Mutating a minibinder against a bacterial DUF2441 domain-containing protein

The binder covers a broad surface of this bacterial DUF2441 domain-containing protein, taking in a group of helices, exposed strand edges and the loops between them. It has 91 residues and lays three helices against the target, along with a short strand that pairs with the target's backbone and a long C-terminal loop. All structures and binding outcomes described here come from a model, and none has been measured.

Target sequence: MFAYHVITDKPIQLGKQMIFDKTHHNGVYKRVYDKIEIVNDIYKNPTKYNSDSLEYSVMVALRELALEEVRLEKYPAYPSRMSCLYVSKTLKEADDWGKYFAEIGRPTYSIAKLEIKGSCFVL

Starting binder sequence: GKSLEEEFEEMKKKAYENQKPPSVLIQPSPSEDSPKEREAVATIIREVLKRRMRENVSKKDFEKLDKFIDKLVEIAMKNFPLIPVHSNSYN

The two are predicted to dock like this:
């Protein structure tokens, strides 16, 4: 099937395989990794924290860790949000994502049309 | 128990053992919202928070955390599913 992927940081080389493995992670993985220590401290010492003073990036990491934890427990065959490729079914949906990225500080984007030959899951 | 870093590395290892590249996740439109899906995800986050905090704090302190946990869930769900993701990997 065909799908559309928004590119904001790095160009995709045409014809090159995209690989996610132990050494290849998406940007969600990096965002979570950067905040693991803070999330762990929230779990261990919650009375130390005020919810109003926590960075939103910490709350994103907390959410993504929780989702991955339950995925591994209940749906281990479902793709991890930290090691998958995010796509849209239509060009319009991908363009909407590109505009959203521009609004939050990523001023340029391009859209790649991809042929998908593997398993594809809905979020 | 295990540190969160150890658990994260184990989750990563298990995910790669069960995946075939490329794994693809179809995102909904950034303007799309589903109250049922949002509530289901919020429930997951809340239950993980409760479980993790209960493992680490006294029962007395844990009983005082309901409002804090609810607020964390509210903040974590802000802009869900709209979290912008830079997920390019091309080897």
């Amino acid at each position: 099937m065909f799908a559309y992927h928004v590119i904001t940081d790095k160009p995709i080389q045409l014809g090159k395989q995209m690989i996610f493995d132990k050494t290849h992670h998406n940007g969600v993985y990096k965002r979570v990794y950067d905040k693991i220590e803070i999330v762990n401290d929230i779990y261990k010492n919650p009375t130390k924290y005020n919810s109003d003073s926590l960075e939103y990036s910490v709350m994103v990491a907390l959410r993504e860790l929780a989702l991955e934890e339950v995925r591994l427990e209940k749906y281990p065959a479902y793709p991890s949000r930290m090691s998958c490729l995010y796509v849209s079914k239509t060009l319009k949906e991908a363009d909407d994502w590109g505009k959203y990225f521009a609004e939050i500080g990523r001023p340029t984007y391009s859209i790649a049309k991809l042929e998908i030959k593997g398993s594809c899951f809905v979020l | 128990g295990k540190s969160l870093e150890e658990e994260f590395e184990e989750m990563k290892k298990k995910a790669y053992e069960n995946q075939k590249p490329p794994s693809v996740l179809i995102q909904p439109s950034p303007s799309e919202d589903s109250p049922k899906e949002r509530e289901a995800v919020a429930t997951i986050i809340r239950e993980v928070l409760k479980r993790r905090m209960r493992e680490n704090v006294s029962k007395k302190d844990f009983e005082k955390l309901d409002k804090f946990i609810d607020k964390l869930v509210e903040i974590a769900m802000k802009n869900f599913p709209l979290i912008p993701v830079h997920s390019n990997s091309y080897n």

Every mutation is in the binder, and each mutant is made from, and compared with, the best design so far.

The first mutant combines E9D, N56K and N91Q, and is predicted to be neutral. Binder E9 only grazes target Y29 and Y33, and neither D9 nor either residue at position 91 holds a lasting contact. In the second helix, K56 keeps the asparagine's packing against target K44 and also reaches P46. These look like peripheral positions, and the starting design is kept.

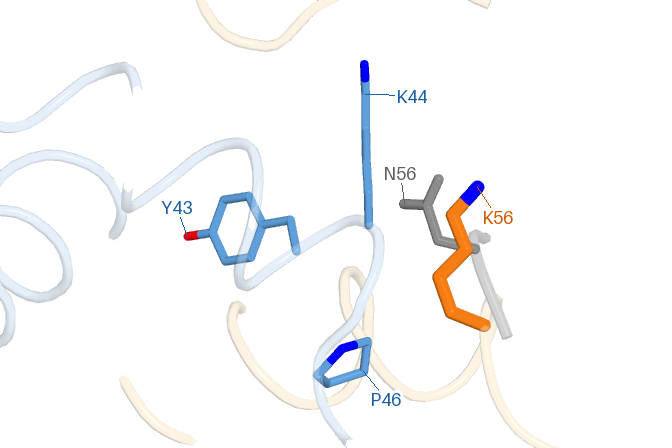
N56K beside target Y43, K44 and P46, with the old side chain in gray, the new one in orange and target residues in blue. These views use one predicted model apiece and draw its polar contacts as dashes; the text follows the consensus of the predictions, so the two can differ.

With Y16I, R51K and L82Y, computed binding stays about level. Binder Y16, in the first helix, packs against target D21, K22 and H25 and makes hydrogen bonds there, whereas isoleucine touches only K22. K51 retains the salt bridge to target E69 but not the one to E73. The tyrosine at 82 adds target Y100 to the leucine's contact with W97. Losses and gains may cancel, and the mutations are dropped.

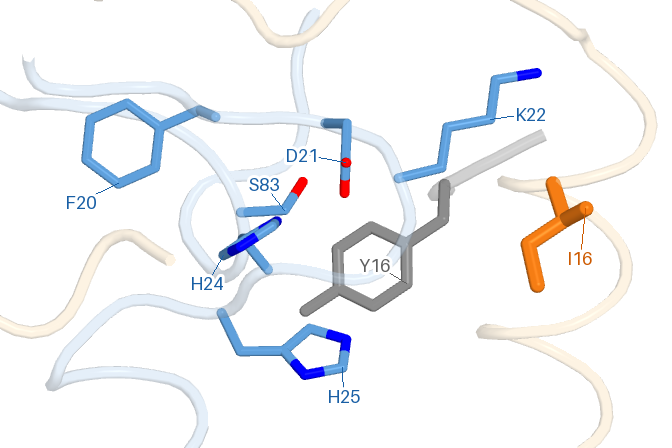
Y16I near target D21, K22 and H25.

F8M, on its own, is predicted to improve binding. The phenylalanine, in the first helix, lies against target Y29, V32, Y33, I36, L65 and M82. Methionine keeps only L65 of these and turns to E68 and E69. Its neighbours adjust too: binder K12 gives up a hydrogen bond to target Y29 and, along with binder A15, meets target L72. Since the mutated residue has fewer partners, the benefit may come from a flexible side chain letting the whole helix settle more comfortably. This becomes the best design so far.

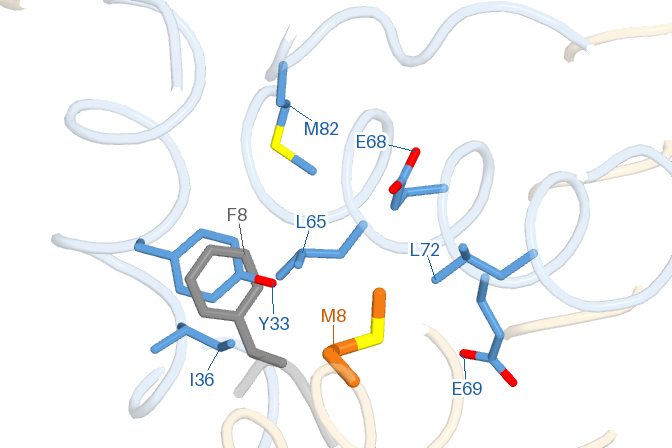
F8M among target Y33, I36, L65, E68, E69, L72 and M82.

I83Y leaves predicted binding essentially unchanged. In the C-terminal loop, the isoleucine rests on target Y86 and W97, while the tyrosine rests on W97 and L123. One hydrophobic partner replaces another, apparently an even trade, and I83 stays.

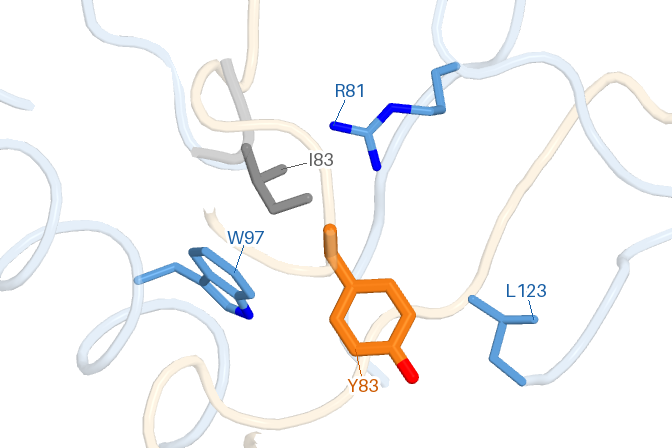
I83Y near target R81, W97 and L123, with the old binder laid onto the new pose.

For L4D, I26M and F68W together, predicted binding is weaker. Binder L4 sits on a largely hydrophobic patch of target I36, V39, N40 and Y43, which aspartate no longer engages. In the strand, M26 preserves the backbone pairing but exchanges target M1 for S88. In the third helix, W68 loses the phenylalanine's contact with target P46. A short, charged side chain on a greasy patch makes L4D a plausible culprit, but it is not tested alone. None of the three is kept.

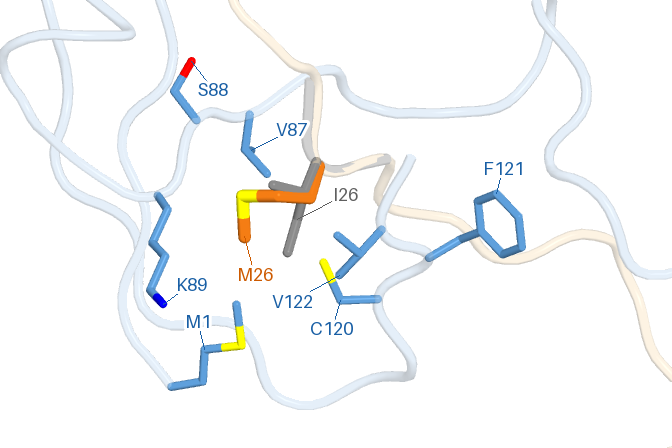
I26M beside target M1, V87, S88, K89, C120 and V122.

The combination of L4W, Y16M and L49N is predicted to be neutral. Tryptophan stays on the surface at position 4, packing against target I36 and L65, with a backbone hydrogen bond to N40. Binder Y16, which in the F8M background hydrogen-bonds to target R71 and packs on L72, gives way to a methionine that only brushes K22. In the second helix, N49 replaces the leucine's packing on target Y43 and L62 with hydrogen bonds to the same residues. Position 4 thus seems to accept a larger hydrophobe, but the best design so far is unchanged.

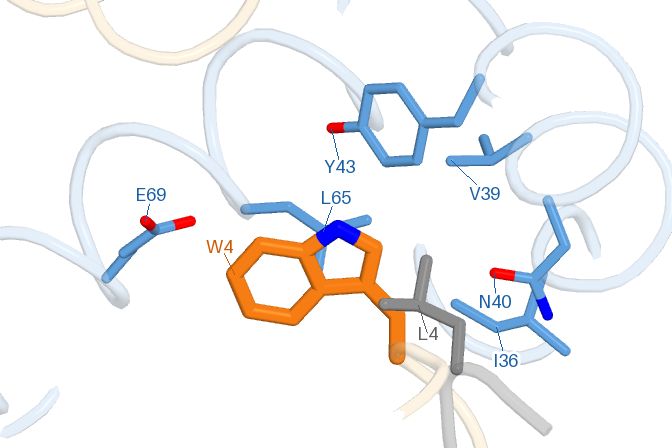
L4W with target I36, V39, N40, Y43, L65 and E69.

The single mutation R52E is predicted to impair binding. The arginine, in the second helix, packs on target Y43 and forms a salt bridge with E69. Glutamate still touches Y43, but puts a negative charge next to E69. Turning an attraction into a repulsion is the likely cause, and some first-helix contacts disappear as well. R52 is retained.

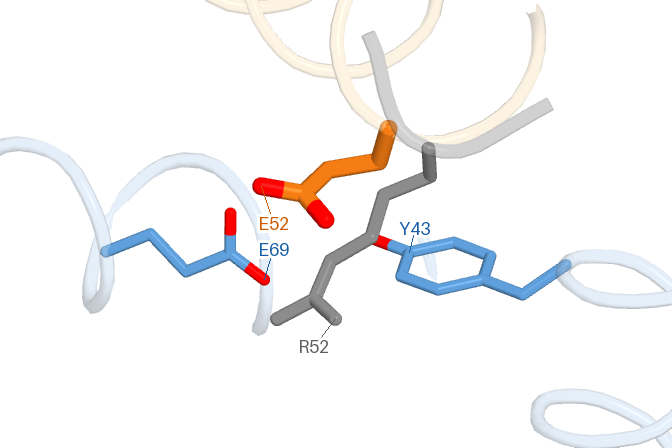
R52E next to target Y43 and E69.

K71H makes no real difference to computed binding. Lysine and histidine both lie against target S51 from the third helix. The lysine has no salt bridge to lose, which may be why the swap is tolerated. It is not carried forward.

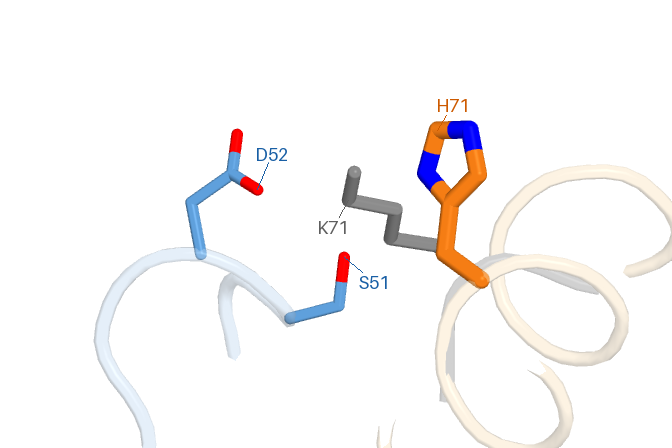
K71H beside target S51 and D52.

Predicted binding is also much the same with L25F. Both side chains project from the binder's strand onto target P79, Y86, F121 and L123, and the backbone hydrogen bonds to target L85 and V87 survive. The site appears to have room for a ring without rewarding it, so leucine remains for now.

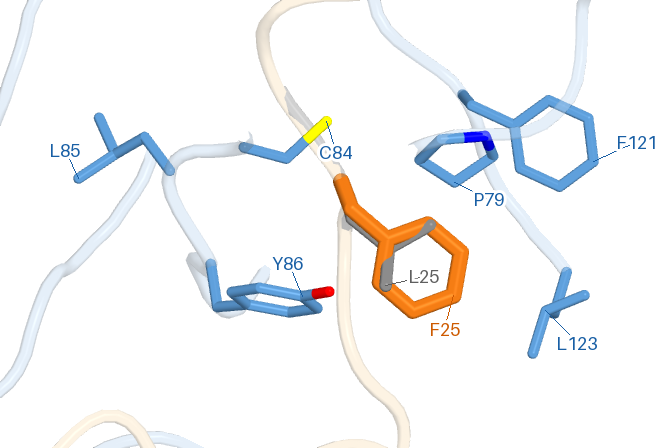
L25F among target P79, C84, L85, Y86, F121 and L123.

The mutant carrying L4D, R52E and V57I is predicted to bind more weakly. Aspartate again abandons the patch around target I36, and glutamate again faces the like charge of target E69, while I57 simply takes over the valine's contact with target P46. The binder's pose shifts. R52E is deleterious by itself in the model and could account for the result, so the cost of L4D remains unresolved. The mutant is set aside.

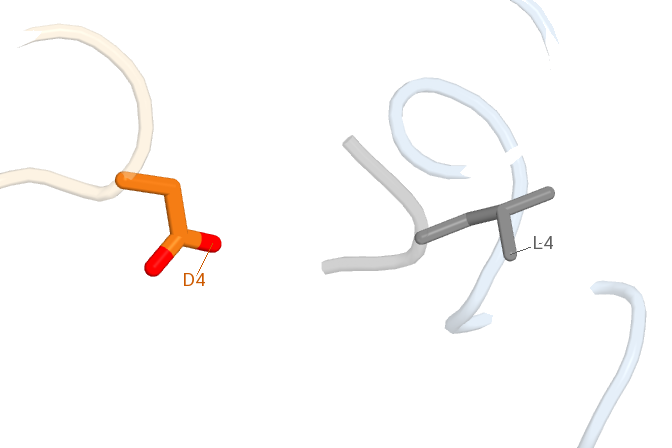
L4D with the old binder laid onto the new pose and no target residue close enough to be drawn.

P21F is predicted to be neutral. The proline, in the loop leading to the strand, only skims the target around R71, P76 and A77, whereas phenylalanine packs against target D21, K22 and S83. These are polar partners for an aromatic ring, which may explain why the extra contact brings no clear return. Proline is kept.

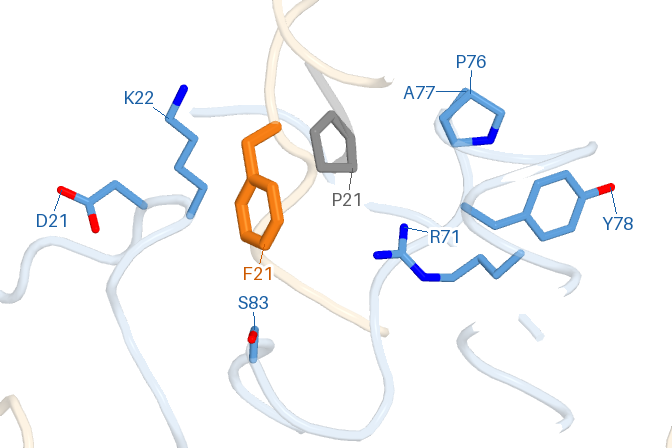
P21F with target D21, K22, R71, P76, A77 and S83.

With L25V, P81D and L82F, computed binding goes up. Valine, a good strand former, keeps the backbone pairing and exchanges target F121 for C84, while binder S23 and V24 gain backbone hydrogen bonds to target S119. In the C-terminal loop, P81 and L82 hardly reach target R81 in the best design so far, but D81 and F82 both hydrogen-bond to it through the backbone. D81 also bonds to target Y100, and F82 packs on L123. A better-seated strand and a better-anchored loop could each contribute, and their shares cannot be separated. All three join F8M in the new best design so far.

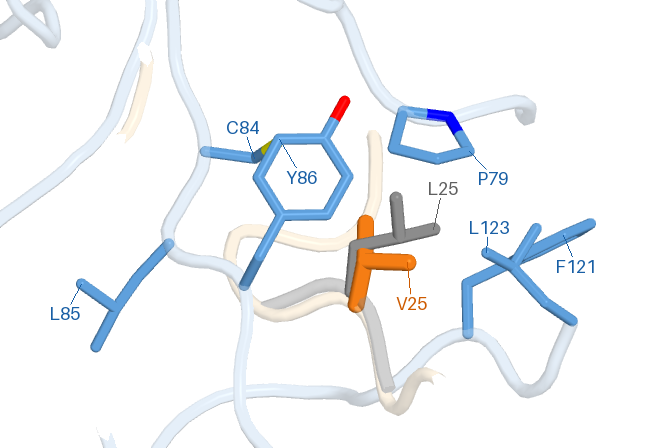
L25V among target P79, C84, L85, Y86, F121 and L123.

V24T has no appreciable effect on predicted binding. Threonine has nearly the shape of valine, and it keeps both the packing on target V87, I116 and C120 and the backbone bonds to S119 and F121. Shape and strand geometry seem to matter more here than one added hydroxyl. V24 stays.

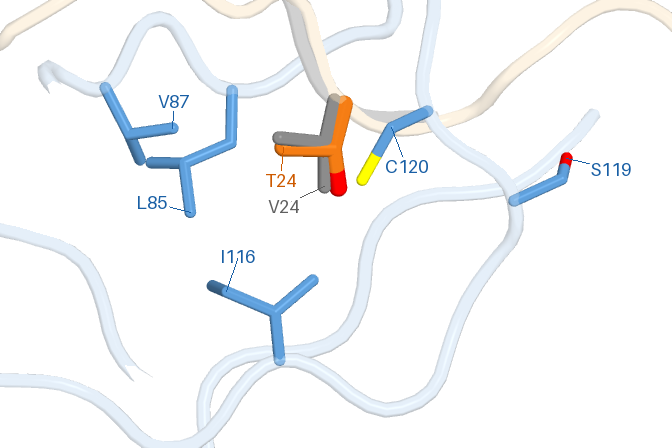
V24T with target L85, V87, I116, S119 and C120.

Together, K12M, V85L and S89V are predicted to be deleterious. Binder K12 hydrogen-bonds to the backbone of target K22 and packs on L72. Methionine moves over to target Y29 and M82, and binder M8 loses target E68 and E69. In the C-terminal loop, leucine at 85 fails to hold the valine's contact with target I104. V89 loses both the serine's hydrogen bond to target R106 and its backbone bond to G27. The damage could arise in either region, and none of the mutations is adopted.

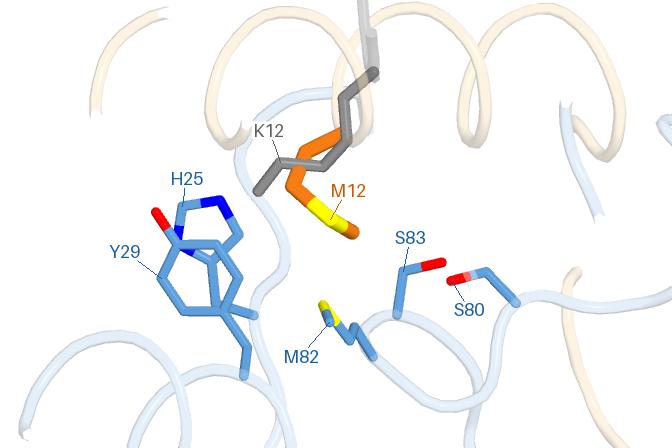
K12M near target H25, Y29, S80, M82 and S83, with the old binder laid onto the new pose.

Computed binding holds steady with K2Q. At the binder's N-terminus, the lysine is only just within reach of target K44, and glutamine has no persistent partner. With so little at stake in this position, the result is unsurprising, and K2 remains.

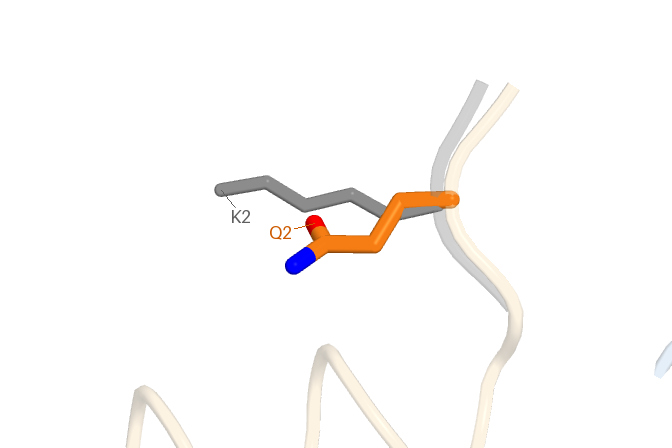
K2Q, with no target residue close enough to be drawn.

Q19I, D81Y and Y90N together are predicted to be neutral. I19 packs on target P76 and A77 but gives up the glutamine's hydrogen bond to the A77 backbone. Y81 keeps the backbone bond to target R81 and trades the bond to Y100 for packing on I104. Binder Y90 hydrogen-bonds to target H5 and packs against H5, M18, F20, N26 and L85, all of which asparagine leaves behind. The contacts do not explain why so large a loss goes unpenalized. These mutations are not kept.

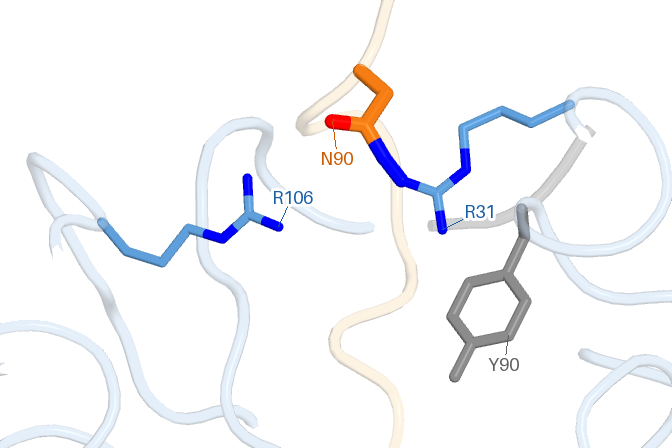
Y90N near target R31 and R106, with the old binder laid onto the new pose.

The best design overall carries F8M, L25V, P81D and L82F. It is predicted to bind more tightly than the starting design, and the model is confident of its interface.

Final binder sequence: GKSLEEEMEEMKKKAYENQKPPSVVIQPSPSEDSPKEREAVATIIREVLKRRMRENVSKKDFEKLDKFIDKLVEIAMKNFDFIPVHSNSYN

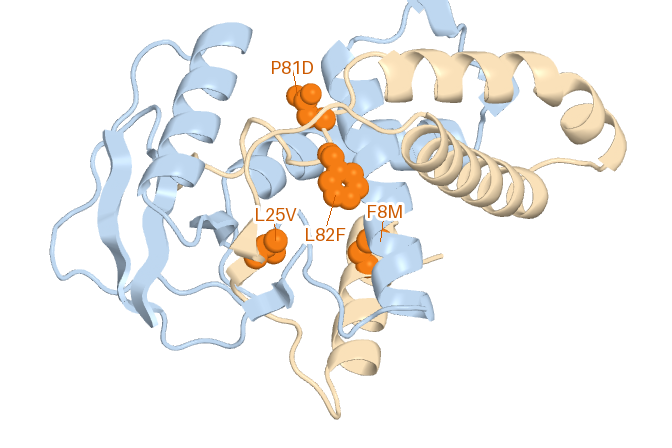
The whole final complex, with the target in pale blue, the binder in pale orange and the side chains that differ from the start as orange spheres.

Against this target, the predictions favor a binder strand at positions 23 to 27 paired with the backbone of target L85, V87, S119, F121 and L123. Its side chains at 24 to 26 are best kept mainly hydrophobic, though threonine is tolerated at 24 and extra bulk at 25 earns nothing. On the helical side, the clearest preferences are a positive charge at 52, facing target E69, and methionine over phenylalanine at 8. A hydrophobic residue at 4, covering target I36, also looks advisable.

In the C-terminal loop, the favored design has D81 and F82 anchored at target R81, a gain seen only together with V25, and aspartate itself appears replaceable. The predictions argue against an acidic residue at 52 and, less certainly, at 4. They also caution against jointly replacing K12, V85 and S89, which takes away hydrogen bonds to target K22, G27 and R106 and the packing on I104.